Designing a minibinder for a VOC domain-containing protein

Target sequence: MLDHVSITVSDIAAAEKFYDAIMHALGIVKVGRRDDWLGYGERSRASYPDRVYISIRKGAKPDDAPGRHWCFKAKWQTQVDAFWDAGIAAGGSDEGAPGLRSYHTSYYAAFLRDPDGNRIEAVCHAAV

Starting binder sequence: DNINYTGYSREQQIEMLEIRIRALQGVIAIFREDPGADYAKPIAALERVIRRLKRFVRELKSQ

Modelled complex:
Amino acid sequence: MLDHVSITVSDIAAAEKFYDAIMHALGIVKVGRRDDWLGYGERSRASYPDRVYISIRKGAKPDDAPGRHWCFKAKWQTQVDAFWDAGIAAGGSDEGAPGLRSYHTSYYAAFLRDPDGNRIEAVCHAAV
Amino acid sequence: DNINYTGYSREQQIEMLEIRIRALQGVIAIFREDPGADYAKPIAALERVIRRLKRFVRELKSQ
Repeated sequence: MLDHVSITVSDIAAAEKFYDAIMHALGIVKVGRRDDWLGYGERSRASYPDRVYISIRKGAKPDDAPGRHWCFKAKWQTQVDAFWDAGIAAGGSDEGAPGLRSYHTSYYAAFLRDPDGNRIEAVCHAAV
Repeated sequence: DNINYTGYSREQQIEMLEIRIRALQGVIAIFREDPGADYAKPIAALERVIRRLKRFVRELKSQ
């Protein structure tokens, strides 16, 4: 469904600390950096058309709109735990500790805000 | 603090905590490989979390 998305941040150096930490915790590779952007995941190619890529882009500080929410899949609950630990340590804010949610029986998630207040979630759907 | 792994055995909880510790040690390693930025505060914060997780592992092993 999604090929790529972007998240706007106001300070690339602060964002790099945060996103490097959470992406490592989730097992997502870093693929680039510039003064005004960071890249994580894998770009699609003709031989690999189903990859997903995210860019962190420098811009004006984003507003606090409810639709500013990005959720990453984790393979294991321990990745959700490490995502939460790492993000808080690296300049993020706690918006919900790792735990089961009521959406369905195995919805295990944690919620953070990045340094600009963007809502970042990680979820694991694996039973047990 | 979220160290309640409801539904897991003591041995599984220890394993999950050790995986969590290793993930955070990996984040510290990434930060230490980047000399162009000051990561002292995030590294110190991660080290505090790791020490706390290691304490819980020791407590579980002593039961």

All structures and outcomes described here are computed predictions, and none comes from an experiment.

1. What verdict would you give the binder mutation I30Y? Favourable; predicted binding goes up. In helix 1, I30 rests against target H24, while tyrosine also reaches target D20. A larger ring with a polar tip plausibly suits these polar neighbours. Binder F31 now meets D20 too, and the G26 backbone hydrogen-bonds to H24, although binder N2 loses its bond to the backbone of target P98 and binder D34 nears the like-charged D20. This design becomes the parent, the running best on which the next is built.

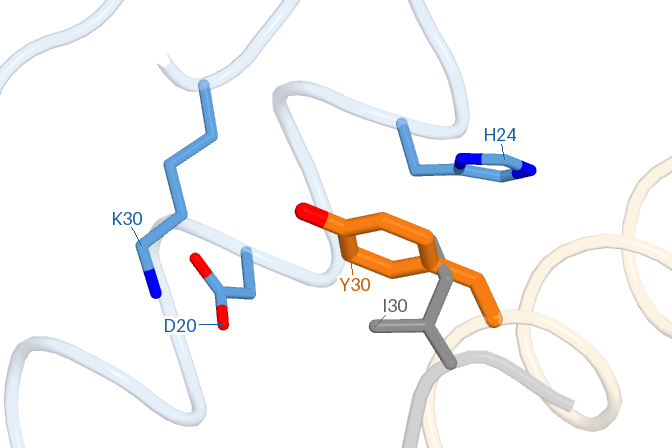
I30Y beside target D20, H24 and K30, with the old side chain gray, the new one orange and target residues blue. Here and below, any dashes link polar atoms that lie close in one sampled model; some don't hold up in repeat predictions, and the text doesn't count them.

2. After P42I, how well does this binder bind? Probably about as well as before. In helix 2, isoleucine keeps proline's contact with target A90 and adds K17. Binder D34 no longer sits near target acids, but the G26 bond to target H24 disappears, so gains and losses may cancel. The parent stays.

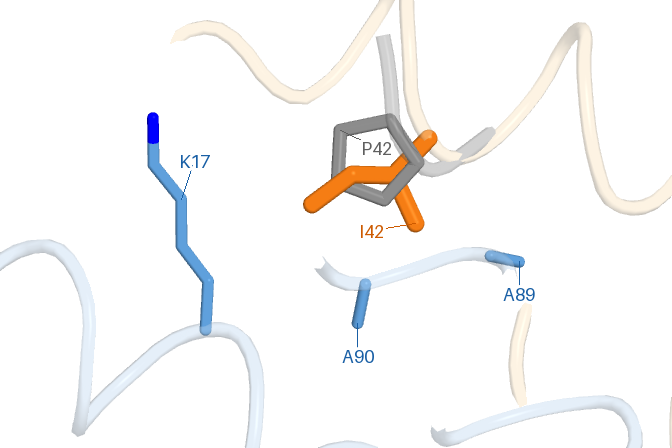
P42I with target K17, A89 and A90.

3. Is G26T+Y30I expected to keep, gain or lose binding? It is likely to lose binding. Restoring isoleucine gives up target D20, T26 lacks glycine's backbone bond to target H24, and binder V27 slips off target A21. Undoing the earlier tyrosine gain could account for the decline, so threonine's share is unclear. Neither mutation is kept.

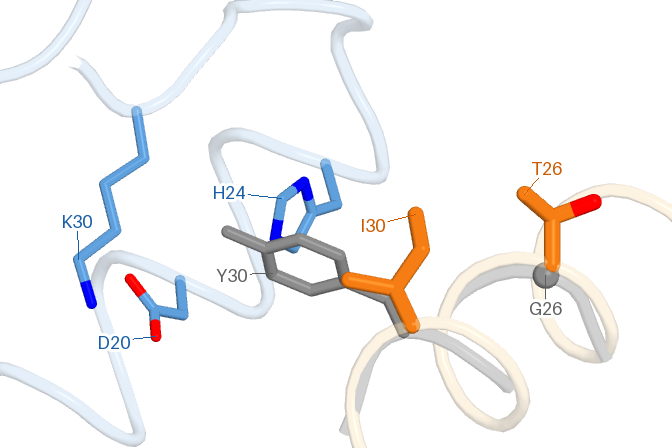
G26T+Y30I with target D20, H24 and K30.

4. What is the predicted effect of N2P+A23L+P42I on binding? Improvement. In helix 1, A23 only grazes target A82, whereas leucine lies against T78, Q79 and A82. I42 extends from target A90 to K17 and A89, and binder V27 gains target A25. In the opening loop, P2 gives up asparagine's contact with target W84. Since P42I alone made no difference, better filling at position 23 is an attractive explanation, though it is not isolated. All three mutations enter the parent.

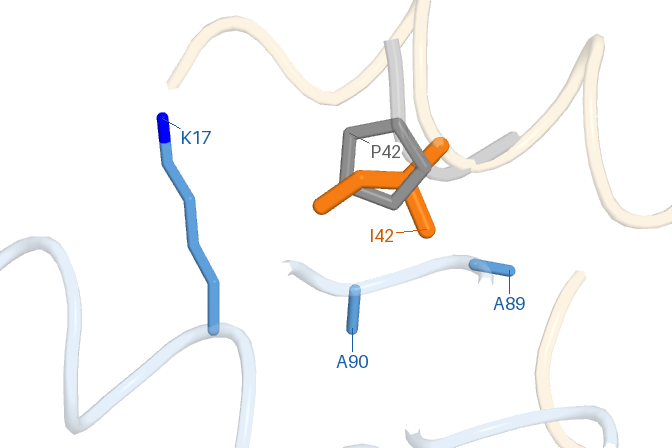
P42I, one of this design's mutations, with target K17, A89 and A90.

5. How would you judge R20L+L23Q+F31W? Very unfavourable; predicted binding falls sharply. The variant cannot be placed reliably on the target, so its contacts are unknown. In the parent, R20 forms salt bridges with target D81 and D85, L23 covers target T78, Q79 and A82, and F31 meets target D20 and A21. Removing a positive charge beside acids is a plausible cost, but polar glutamine or bulky tryptophan could also be responsible. The parent is unchanged.

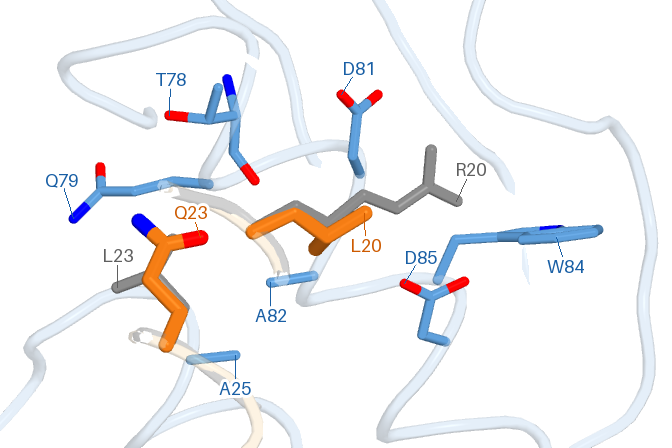
R20L and L23Q laid onto the parent's pose, near target T78, Q79, D81, A82 and D85.

6. How well does the binder bind with I19N+L23A+I42P? Probably less well than the parent. N19 still touches target T78, as isoleucine did, but A23 retains only a faint contact with target A82, and P42 keeps target A90 while losing K17 and A89. Reduced nonpolar coverage on both helices probably outweighs new contacts from binder V27 to target A86 and from the binder D38 backbone to K17. The design is set aside.

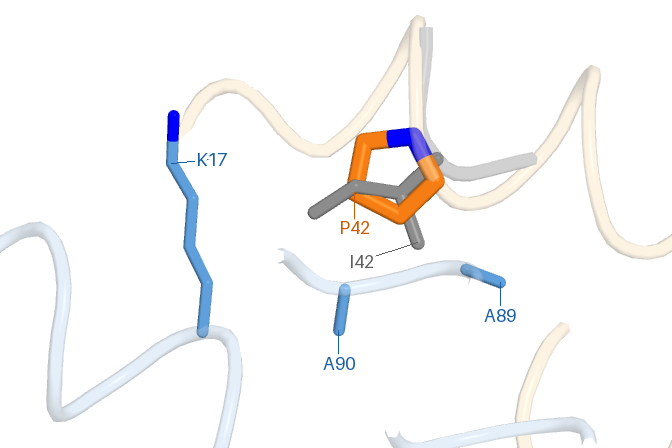
I42P with target K17, A89 and A90.

7. Should we expect T6D to keep, gain or lose binding? It is likely to keep it. Neither threonine nor aspartate at this loop position makes lasting contact with the target, which fits the flat result. The parent keeps T6.

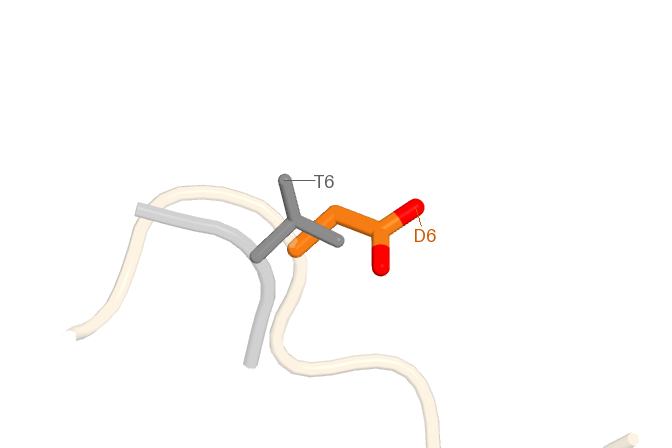
T6D, with no target residue close enough to draw.

8. What verdict describes the predicted binding of Y8H+L23S+A45K? Decline. Loop residue Y8 hydrogen-bonds to target Q77, whereas the shorter histidine only brushes that area. S23 loses target T78 and Q79 and scarcely reaches A82, while K45 meets target A89 as alanine did. Binder G26 and V27 also lose target H24 and A25, respectively. The shorter side chains at 8 and 23 are the likelier causes, and nothing is carried forward.

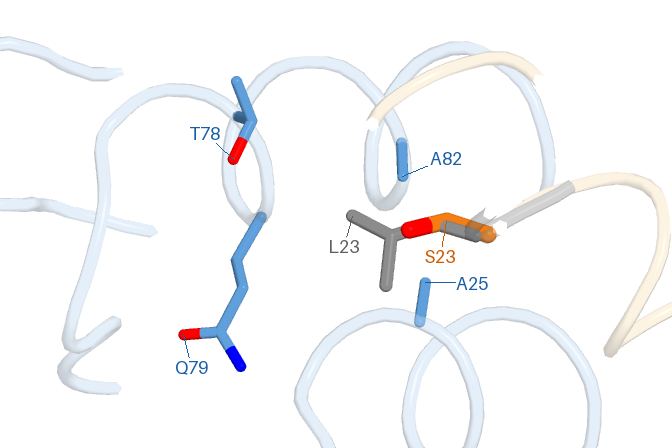
L23S with target A25, T78, Q79 and A82.

9. What is the verdict on T6D+F56R? Favourable; modelled binding rises. Neither loop position 6 nor helix 2 position 56 holds a steady target contact, before or after. Elsewhere, binder I3 settles against target D81, W84 and P98, and binder V49 leaves target D85. T6D alone was neutral, which points to F56R, by itself or together with D6. The effect seems indirect, and the contacts do not show how it arises. This design is the new parent.

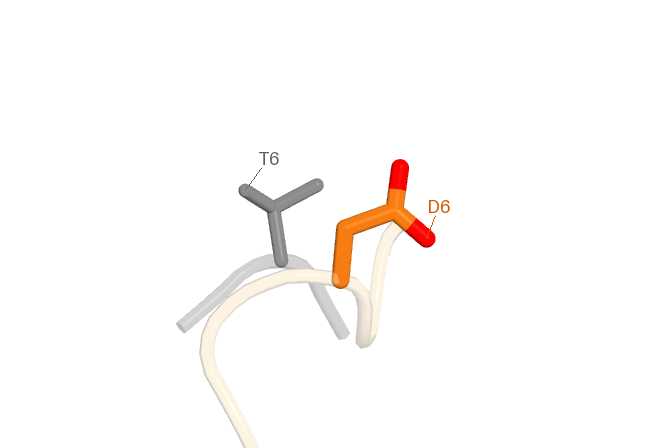
T6D, one of this design's mutations, with no target residue near enough to show.

10. With L46M, how well does the binder bind? Probably much as before. In helix 2, leucine touches target A89, while methionine touches A86, which binder L24 now meets as well. Trading one nonpolar contact with alanine for another appears to change little. The parent keeps L46.

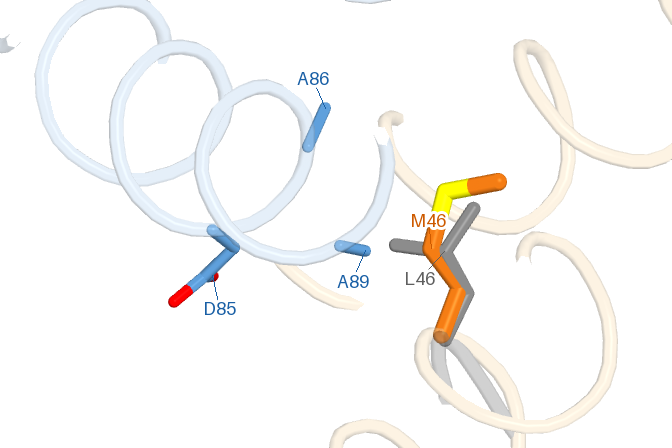
L46M with target D85, A86 and A89.

11. Would L23M+L24A+V27A keep, gain or lose binding? A loss is likely. M23 holds target Q79 and A82 but drops T78. A24 loses leucine's contacts with target A82 and D85, and A27 only skims target H24, where valine also covered A21 and A25. Binder G26 loses its bond to H24, and Y30 leaves target D20. Alanines are probably too small to fill the space against the target's own alanines. The parent stands.

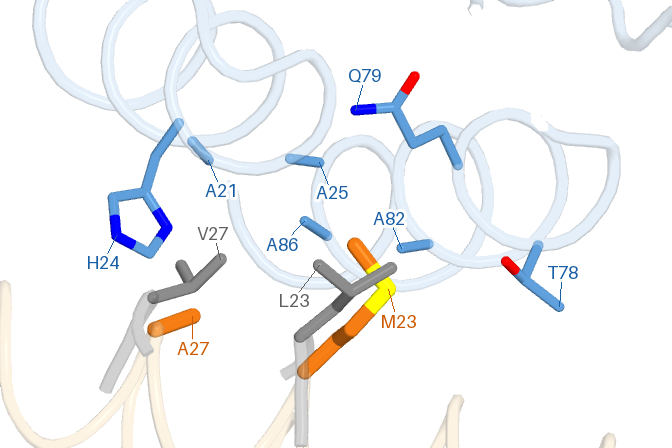
L23M and V27A with target A21, H24, A25, T78, Q79 and A82.

12. What is predicted for binding after Y5F+Y8E+M16F? Decline. Without its hydroxyl, F5 loses the hydrogen bond and other contact with target D81. E8 loses tyrosine's bond to target Q77 and its contact with V128, and binder I3 comes away too. F16, in helix 1, still meets target T78 as methionine did. A loosened opening loop is the likely cause, though no single mutation is isolated. None is retained.

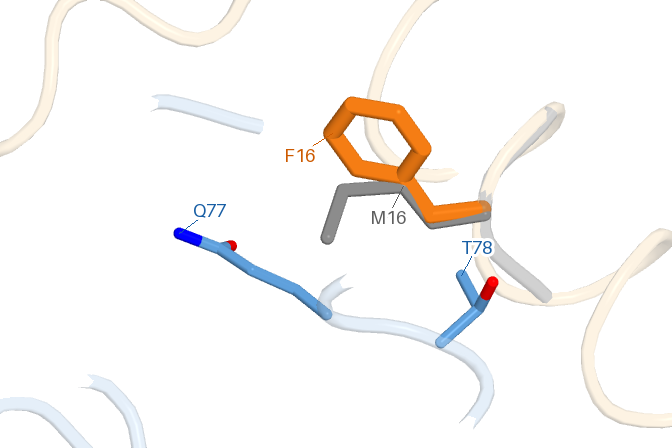
M16F with target Q77 and T78.

13. What verdict does D38Q earn? Neutral; predicted binding is flat. In the loop between the helices, aspartate and glutamine alike make only glancing contact with target K17, so the negative charge seems to contribute little. The parent keeps D38.

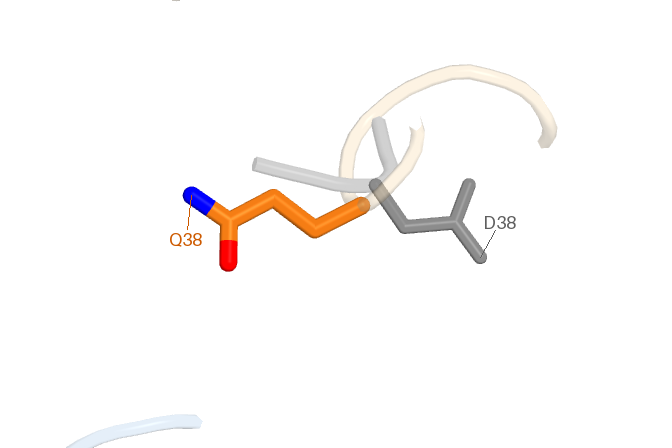
D38Q, with no target residue within drawing range.

14. After Y8G+I19L+F31D, how well does the binder bind? Probably far less well than before. G8 loses target Q77 and V128, and binder I3 detaches, although P2 finds target P98. L19 preserves the contact with target T78. D31 gives up phenylalanine's hold on target D20 and A21, and its charge may be repelled by D20. Losing aromatic rings at separate parts of the interface could explain the size of the drop. The parent remains.

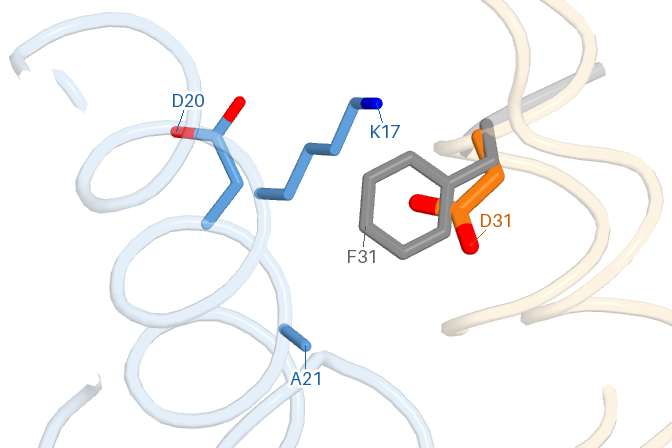
F31D with target K17, D20 and A21.

15. Is L24F+I42L+A45W expected to keep, gain or lose binding? It is likely to lose a great deal. No trustworthy bound arrangement emerges, so only the parent's contacts offer clues: L24 lies against target A82 and D85, I42 against target K17, A89 and A90, and A45 against A89. Large rings at 24 and 45 may not fit so near the target helix, and leucine's different branching may also matter. The mutations are dropped.

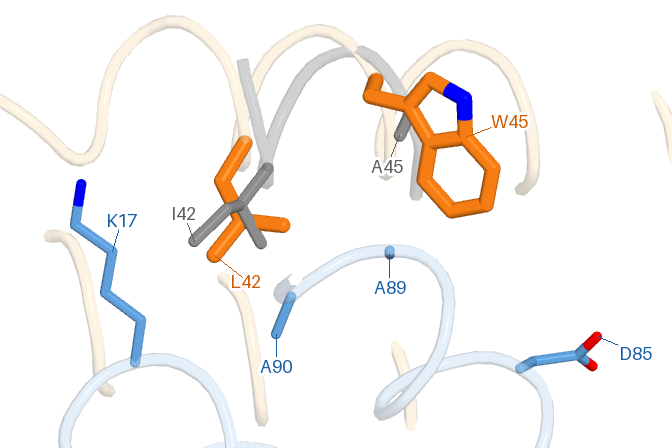
I42L and A45W with target K17, D85, A89 and A90.

16. Which word sums up predicted binding for L23Y+I42V? Decline. Y23 touches target T78, Q79 and A82, just as leucine does, while the shorter V42 keeps target A90 but loses K17 and A89. That shorter reach may matter, but lengthening position 42 was neutral in design 2, so a poorer fit of tyrosine is also possible. The parent is retained.

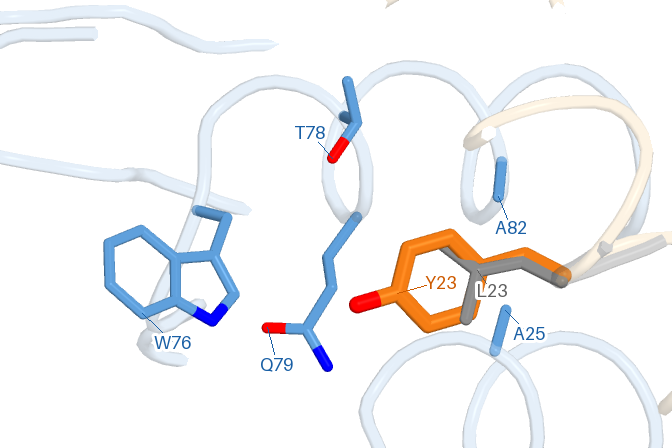
L23Y with target A25, W76, T78, Q79 and A82.

The best overall is design 9, carrying N2P+T6D+A23L+I30Y+P42I+F56R. It is predicted to bind far better than the starting binder, and its interface is modelled with confidence.

Final binder sequence: DPINYDGYSREQQIEMLEIRIRLLQGVIAYFREDPGADYAKIIAALERVIRRLKRRVRELKSQ

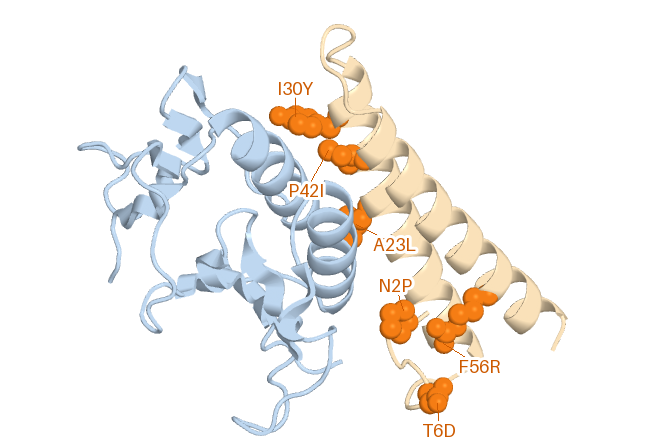
The final complex, with the target pale blue, the binder pale orange and side chains that differ from the start as orange spheres.

What does this target want from a binder? The predictions favour medium-sized nonpolar side chains against its alanine-rich helices: binder L23 at target T78, Q79 and A82, L24 at A82 and D85, V27 at A21, H24 and A25, and I42 at K17, A89 and A90. Binder M16 and I19 cover target T78, while A45 and either leucine or methionine at 46 sit along the helix bearing target A86 and A89.

Polar target residues appear to suit aromatic or complementary partners. The clearest case is binder Y30, which lies against target H24 and hydrogen-bonds to D20 in the final model, beside binder F31 and the G26 backbone. Binder R20 pairs with target D85, Y5 and Y8 hydrogen-bond to target D81 and Q77, and I3 rests on target W84 and P98. Binder R56 is also favoured, at least alongside D6, despite making no steady contact.

The predictions argue against shrinking binder positions 23, 24 and 27, replacing the loop tyrosines, removing the charge at 20, placing an acid at 31, or putting large rings at 24 and 45. These warnings come from combined mutations, so each is less certain than the outcome of the design it appeared in.